Nanobody design against a bacterial MIP18 family-like domain

This site asks a binder to satisfy two kinds of chemistry at once. It offers a strand edge, whose backbone needs hydrogen-bond partners in precise positions, alongside aromatic and aliphatic side chains that favor burial. Glutamates and loops border the patch, so a binder has to cover nonpolar surface without stranding polar groups.

The target is a bacterial MIP18 family-like domain-containing protein, and the sequence used may be only one domain of it: MRTELNEVEKRVVEELKKVKDPETGSDIVSLGLVYGMTIEGSYAEIWVSFARRLNVCPFCKAIGWTMIDKITRDIVARLEAMGFRRIKVVESINPSIAYYGGEEEG

The starting binder is a 116-residue nanobody: EVQLVESGGGLVQAGGSLRLSCAASGSIFSDRRRGWYRQAPGKQRVVVASIDSGGNIYYSNSVKGRFTISRDNAKNTVYLQMNSLKPEDTAVYYCWLILEDLKIYWGQGTQVTVSS

Computed backbone of the complex, before any changes:
């Protein structure tokens, strides 16, 4: 039995494919940095594998925080442009770690 | 369509144990990661434990040493053994599953209530 994304979920994946890792130039979906998503109405929660990428690329550790911030901002901007009103970007290994939308209220 | 069904919840006295189960139907491919969230009344969902296809396990600090996550791939089921339960563990426990399509699938939840 197969599972299929609904139309909104497909659109989100296509937008995430436009987000580039600033170091490599490759998109974050192809790089495996997007681990999962939950979409509920105007709420989007994106699980990302930032910690694991830093661990497997030791020479990138010194600039890893800047890269995480740039990617996170791009994700959020694109989801806001799609009309999402509540957005979380969280670490896939520990989703209690938020890169965006944690306990901060706008 | 992938469906997740939790079972094993209930009412238990502090210090007691429960074992939660989460069976998945309709899965065609290996999962990327499976796990448990819980949501206490008036609080946000928080991660409890997770396990990936390679056996790598995560526990939140609040449950380390008390809870054990495991999986039975033949039954397409993930388990959460909960020992030394405390009233603060009272919550609805949701299992979740991430497949290669990047969608996170959620169960409907099972209530765990720990009385003092």
């Amino acid at each position: 039995m197969r599972t299929e994304l609904n139309e909104v979920e497909k659109r989100v994946v296509e937008e995430l494919k436009k987000v580039k890792d600033p170091e490599t130039g490759s998109d974050i979906v192809s790089l495996g940095l997007v681990y999962g998503m939950t979409i509920e109405g105007s709420y989007a929660e994106i699980w990302v594998s930032f910690a694991r990428r830093l661990n497997v690329c030791p020479f990138c550790k010194a600039i890893g925080w800047t890269m995480i911030d740039k990617i996170t901002r791009d994700i959020v901007a694109r989801l806001e442009a799609m009309g999402f009103r509540r957005i979380k970007v969280v670490e896939s290994i520990n989703p209690s770690i938020a890169y965006y939308g944690g306990e901060e209220e706008g | 369509e992938v469906q997740l069904v939790e079972s094993g919840g209930g009412l238990v006295q502090a210090g007691g144990s429960l074992r939660l189960s989460c069976a998945a139907s309709g899965s065609i491919f290996s999962d990327r990661r499976r796990g448990w969230y819980r949501q206490a009344p008036g609080k946000q969902r928080v991660v409890v434990a997770s396990i990936d296809s390679g056996g790598n396990i995560y526990y939140s600090n609040s449950v380390k040493g008390r809870f054990t996550i495991s999986r039975d791939n033949a039954k397409n089921t993930v388990y959460l053994q909960m020992n030394s339960l405390k009233p603060e563990d009272t919550a609805v426990y949701y299992c979740w599953l991430i497949l290669e399509d990047l969608k996170i699938y959620w169960g409907q939840g099972t209530q765990v209530t720990v009385s003092s």

All structures and binding effects described here come from computation, not measurement. Numbering runs sequentially along each chain and follows no antibody scheme. Swaps are always in the binder, and target residues are labelled as such. Each candidate is built on and compared with the current lead, initially the starting design.

In that design, CDR3 residues L102 and I104 form backbone hydrogen bonds with target M37, while K103 makes a salt bridge to target E9. R32 and R33 of CDR1 meet target Y35. The binder's Y37, W96, I98, I104 and W106 surround target W47, and Y58 of CDR2 lies against target I93 and N94.

For R32F/L102F, predicted binding is much weaker than for the current lead. In the lead, R32 hydrogen-bonds to the backbone of target Y35, and L102 rests against target V34. Phenylalanine cannot donate arginine's side-chain hydrogen bonds, and a rigid ring may fit poorly at 102. The candidate has no reliable modelled pose, so both explanations are inferences.

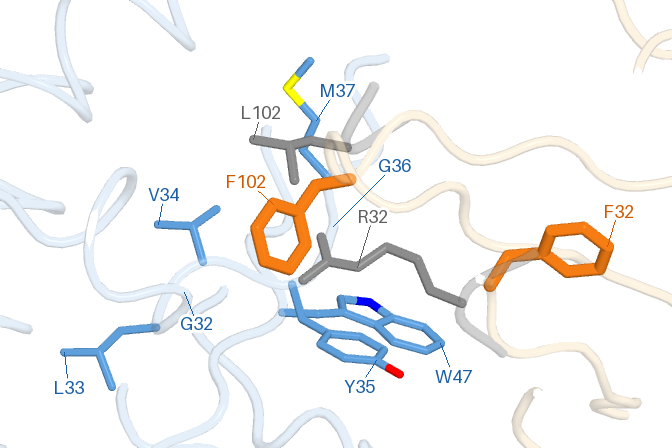
R32F and L102F, overlaid on the earlier pose near target V34, Y35 and M37, with old side chains gray, new ones orange and target residues blue. Each close-up shows one of several predicted models, with close polar atoms joined by dashes; the description keeps to bonds found in a majority of the models.

R33E/Y105L is predicted to weaken affinity. R33 lies against target Y35, whereas Y105 has no lasting target contact. Glutamate shortens the side chain at 33 and reverses its charge, which may suit an aromatic neighbor less well, but no dependable pose emerges to separate the swaps.

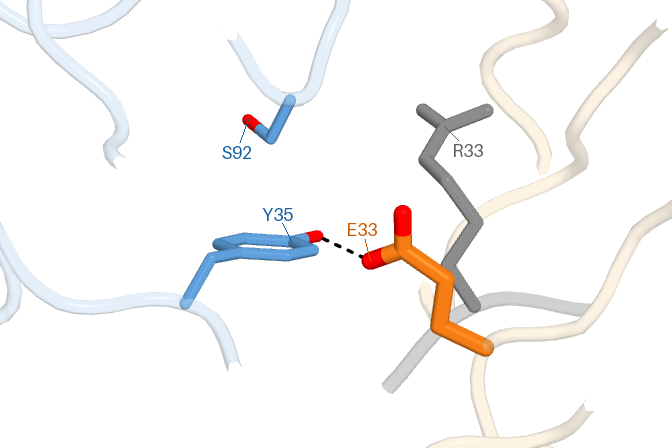
R33E beside target Y35 and S92.

With R32G/D101E, binding is expected to fall sharply. Glycine removes the side chain that meets target Y35 and loosens CDR1, while glutamate extends the acidic residue beside target L5. The first change seems the more disruptive, although the complex is too uncertain to show it.

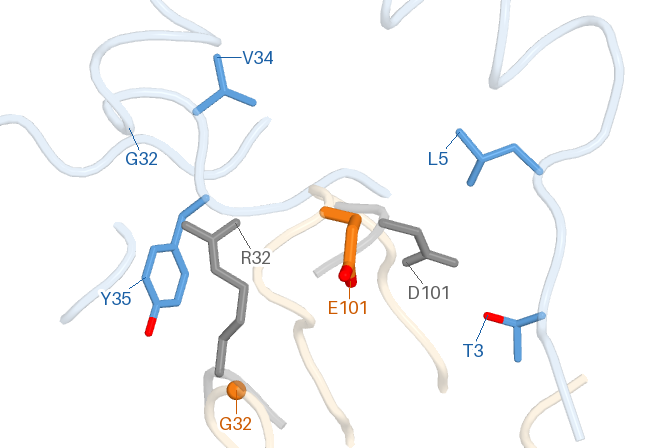
R32G and D101E, overlaid on the earlier pose near target T3, L5 and Y35.

The prediction for G26M/I104Y is much weaker binding. G26 makes no consistent contact, but I104 fits against target G36, M37 and W47 while pairing with the strand backbone. Tyrosine may be too large for that space. The model cannot place this candidate with confidence.

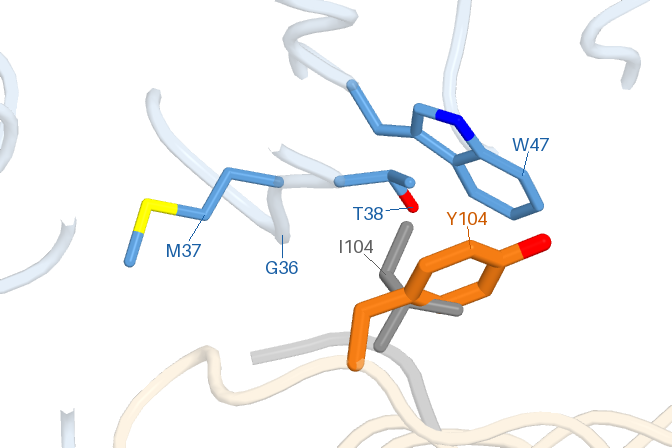
I104Y, overlaid on the earlier pose near target G36, M37 and W47.

K103Y/I104H is predicted to reduce affinity greatly. Tyrosine cannot preserve the lysine's salt bridge to target E9, and histidine brings a polar ring to the nonpolar contact with target W47. Either could unsettle CDR3, and no trustworthy pose results.

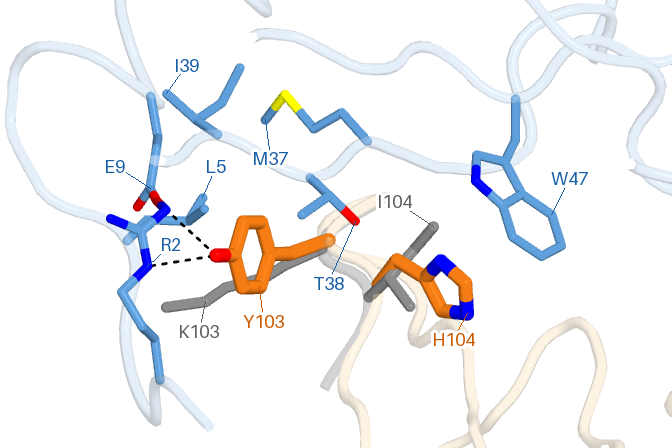
K103Y and I104H near target L5, E9, M37 and W47.

With R32L/D101N, binding is expected to decrease. L32 still touches target Y35 but loses the hydrogen bonds to it. N101 keeps the contact with target L5 and adds a hydrogen bond to the backbone of target T3. The loss at 32 plausibly outweighs that gain, suggesting that nonpolar contact alone does not replace arginine.

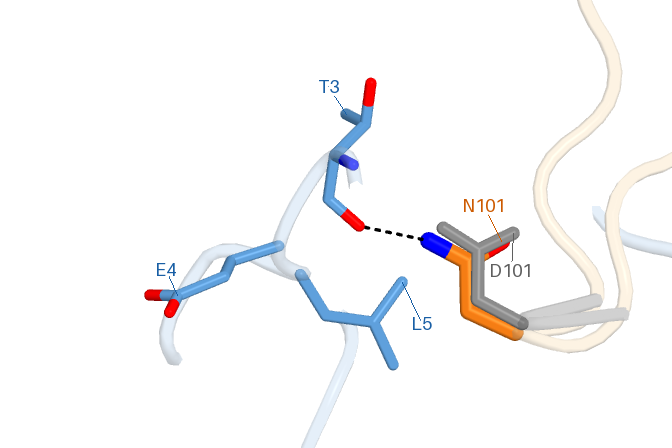
D101N beside target T3, E4 and L5.

For S27R/L102M, predicted binding improves. R27 reaches target M1, where serine had no regular contact. M102 retains the backbone pairing with target M37 and extends its contacts from target V34 to target V13, Y35 and G36. Methionine's flexible, unbranched chain probably follows this nonpolar surface better than leucine does. Elsewhere, the binder's V47 gains a backbone hydrogen bond to target S96. Both swaps enter the current lead.

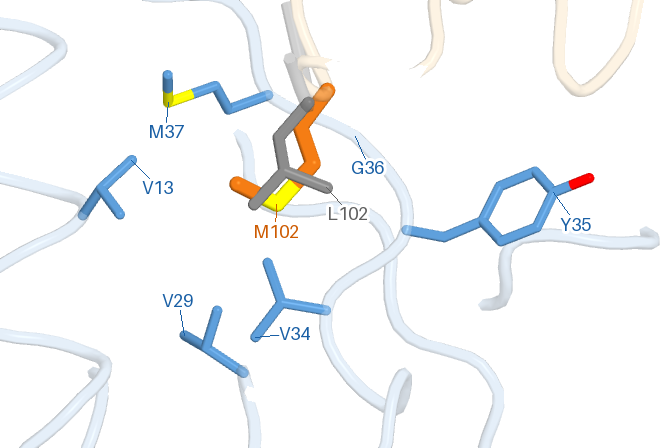
L102M among target V13, V34, Y35 and G36.

R27S/I98T is predicted to lower affinity. Restoring serine gives up target M1. T98 still meets target Y35 and W47, but puts a hydroxyl among their rings. The neighbors also shift: R32 trades its hydrogen bonds with target Y35 for one to the backbone of target G32, and M102 leaves target Y35 and touches target V29. Isoleucine may help hold this region in register.

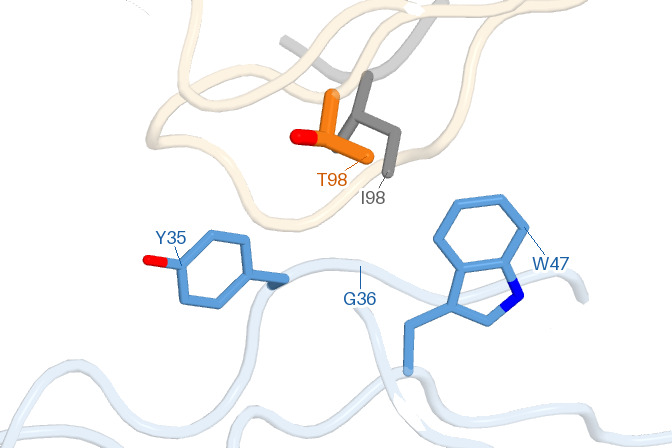
I98T beside target Y35, G36 and W47.

With R27V/M102S, binding is expected to drop steeply. Valine lacks the reach of the arginine that meets target M1, and serine is too small and polar to cover target V13 and V34 as methionine does. An unfilled hydrophobic patch is a reasonable explanation, though the pose is unresolved.

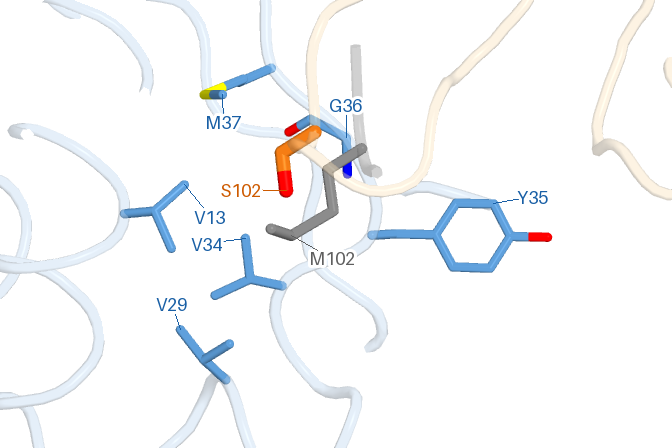
M102S, overlaid on the earlier pose near target V13, V34 and Y35.

The computed result for R27Y/R33W is much weaker binding. The arginines that contact target M1 and Y35, respectively, both become bulky aromatics. Tryptophan might be expected to stack on tyrosine, but it needs room and a suitable angle. No credible pose shows it finding either.

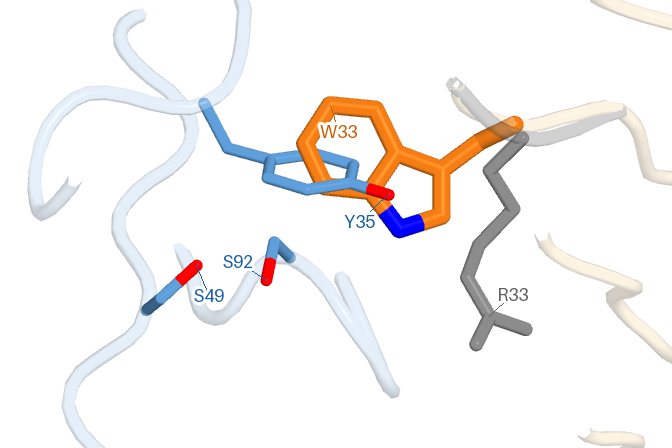
R33W, overlaid on the earlier pose near target Y35 and S92.

F29K/R32W is predicted to cost a great deal of affinity. In the current lead, F29 touches target M1 and R32 hydrogen-bonds to the backbone of target V34 and Y35. Lysine makes the first position charged, and tryptophan is unlikely to reproduce arginine's bonding geometry at the second. The candidate's placement remains uncertain.

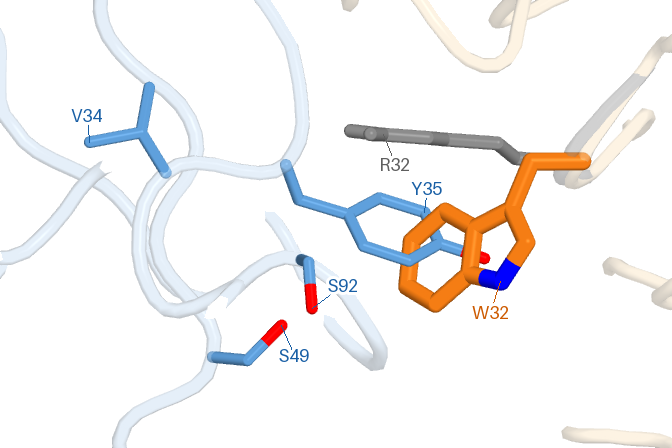
R32W, overlaid on the earlier pose near target V34 and Y35.

With Y58F/D101N, binding is expected to increase. F58 keeps the ring against target I93 and N94 while giving up the hydrogen bond to the latter, so that bond appears dispensable. N101 again bonds to the backbone of target T3 and stays beside target L5. Its amide can donate a hydrogen bond, which charged aspartate cannot. The shared swap makes R32L the likelier culprit in the earlier R32L/D101N result. Y58F and D101N are both carried forward.

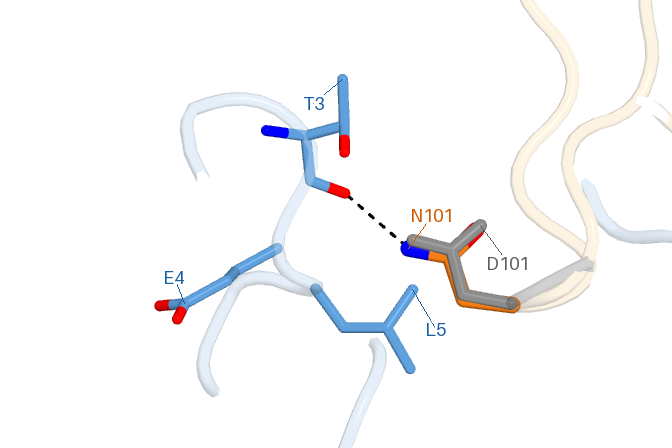
D101N near target T3, E4 and L5.

For F29A/Y105L, predicted binding is stronger. Position 29 has no stable contact in the current lead or in this candidate. Y105 only grazes target T3, whereas L105 settles against target M1. The binder's V2 now pairs with the backbone of target M1 and touches target T3, and the binder's L4 also meets target M1. The smaller side chains may make room for the target's N-terminus, though their contributions cannot be separated. Both join the current lead.

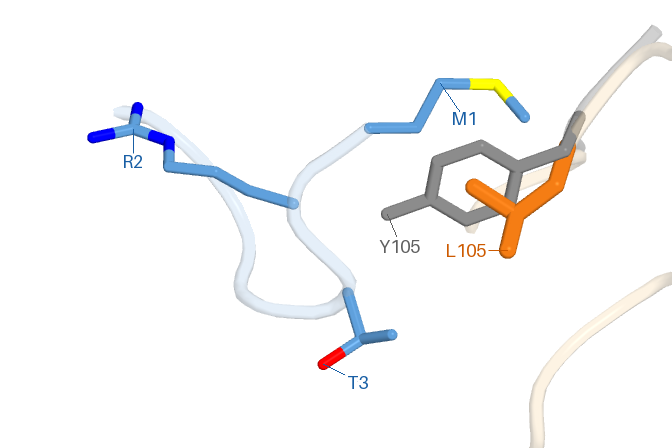
Y105L beside target M1, R2 and T3.

R27E/K103G is predicted to weaken affinity severely. Neither arginine nor glutamate at 27 holds a target contact here. K103, however, forms the salt bridge to target E9, lies along target L5 and hydrogen-bonds to the backbone of target R2 and E4. Glycine leaves only glancing contact with target L5 and M37, making the missing lysine the likelier cause.

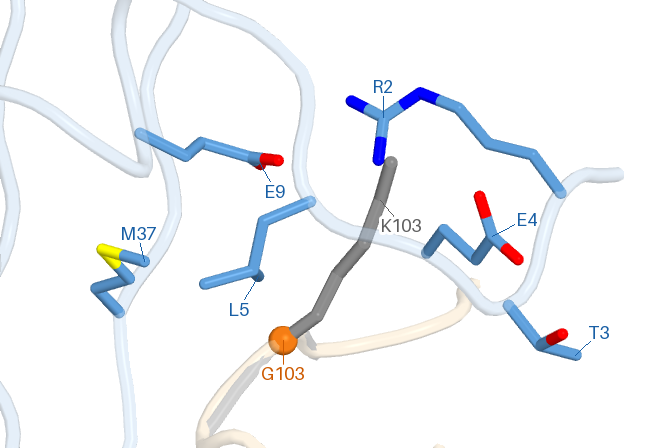
K103G near target R2, E4, L5 and E9.

With I98R/I104T, binding is expected to decrease greatly. R98 still contacts target Y35 and W47 and adds target G36, but brings charge into a nonpolar cluster. T104 hydrogen-bonds to the backbone of target M37 yet loses isoleucine's close fit against target G36, M37 and W47. The binder's Y37 also leaves target P95. A new salt bridge from the binder's R45 to target E40 apparently cannot compensate.

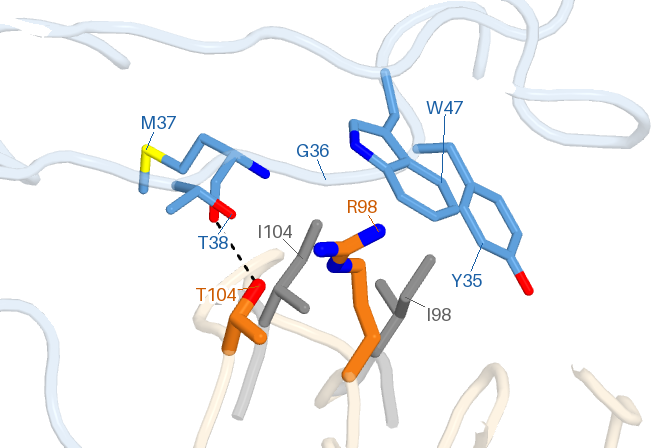
I98R and I104T near target Y35, G36, M37 and W47.

The prediction for R32N/M102L is far weaker binding. N32 loses all lasting contact with the target, suggesting that a polar group here also needs arginine's reach. L102 preserves the backbone pairing with target M37 and the contact with target V34, but no longer covers target V13, Y35 or G36. Both swaps therefore withdraw support from around target Y35.

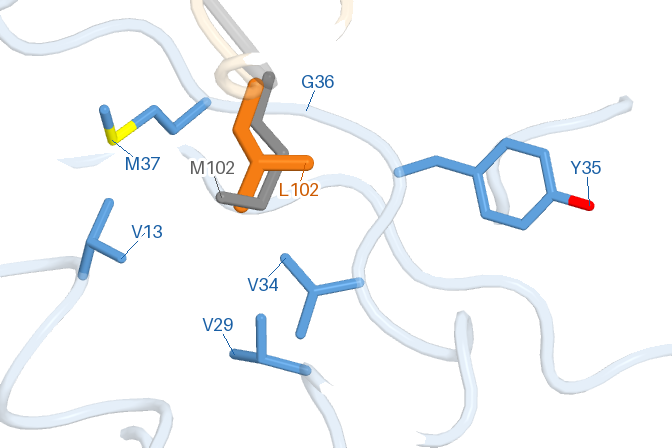
M102L near target V13, V34, Y35 and G36.

F58D/I104Y is predicted to cut affinity sharply. D58 touches target N94 but loses target I93, which phenylalanine covers. Y104 lies against target T38 and W47 and no longer pairs with the backbone of target M37. The binder's Y37 also loses target W47 and P95, consistent with a bulky ring displacing the interface, even though the binder's R45 gains a salt bridge to target E40.

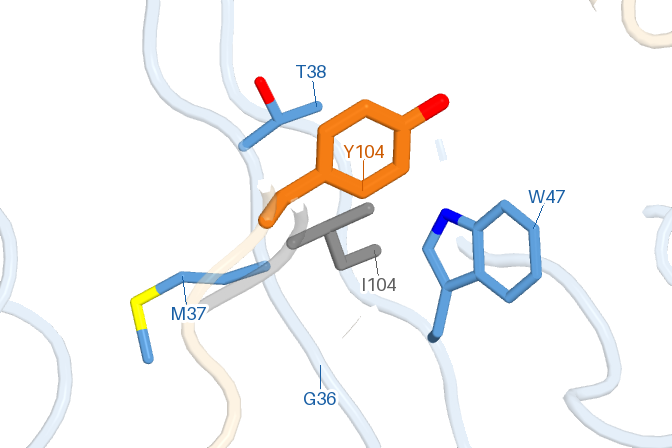
I104Y beside target G36, M37, T38 and W47.

With R33L/I104R, binding is expected to fall substantially. The new contacts look attractive: L33 adds target W47 and S92 to target Y35, and R104 hydrogen-bonds to target T38 and forms a salt bridge with target E45. However, position 104 loses its backbone pairing with target M37, and R32, K103 and W106 each give up hydrogen bonding. The new interactions seem a poor exchange for the original strand alignment.

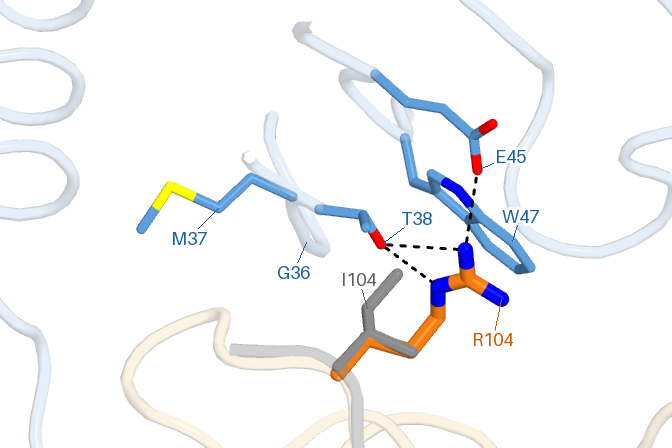
I104R near target M37, T38, E45 and W47.

For M102L/L105Y, predicted binding weakens. L102 keeps target V34, Y35 and the backbone pairing with target M37, but loses target V13 and G36. Y105 leaves target M1 and only brushes target T3. The binder's V2 and L4 lose their hold on target M1, and K103 loses its bond to target R2. Because A29 is still present, this points to L105 as a support for the target's N-terminus, although the two reversions share the outcome.

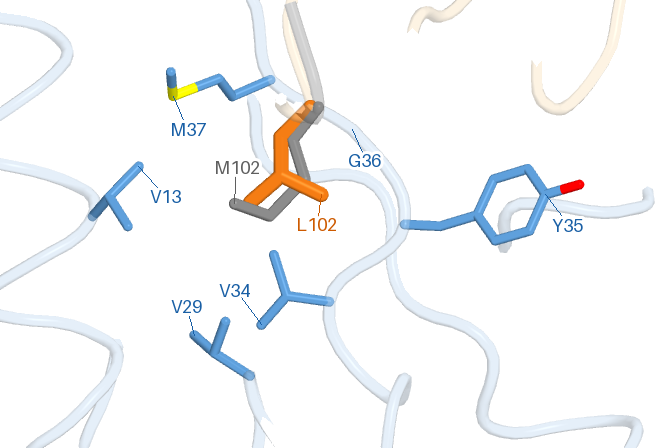
M102L among target V13, V34, Y35 and M37.

The best design overall carries S27R/F29A/Y58F/D101N/L102M/Y105L. It is predicted to bind far better than the start, and its modelled interface is confident. Its sequence is: EVQLVESGGGLVQAGGSLRLSCAASGRIASDRRRGWYRQAPGKQRVVVASIDSGGNIFYSNSVKGRFTISRDNAKNTVYLQMNSLKPEDTAVYYCWLILENMKILWGQGTQVTVSS

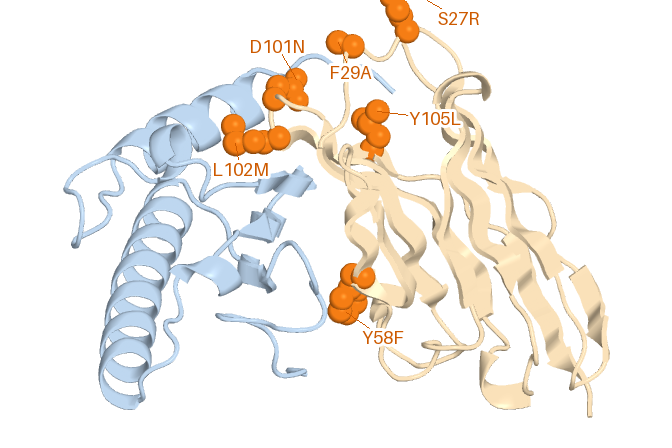
The final complex, with the target pale blue, the binder pale orange and side chains that differ from the start shown as orange spheres.

The predictions favor a binder that pairs with the backbone of target M37 through positions 102 and 104, with flexible, nonpolar methionine at 102 and compact isoleucine at 104. Around target Y35 and W47, they favor keeping R32 for its reach and hydrogen bonds, R33 and I98 for close contact, and the aromatic Y37, W96 and W106. K103 supplies the positive charge for target E9. A neutral amide at 101 suits the backbone of target T3, leucine at 105 suits target M1, and phenylalanine at 58 covers target I93. R27 and A29 are retained without lasting contacts, so their value is unclear.

The changes to avoid, on these predictions, are replacing R32 or K103, shrinking 102, making 98 polar, and putting rings or polar groups at 104. Every swap was tested with a partner, so these preferences are inferred from pairs. Across them, new salt bridges do not rescue a disturbed strand edge, and the favored designs add contacts while keeping that backbone pairing intact.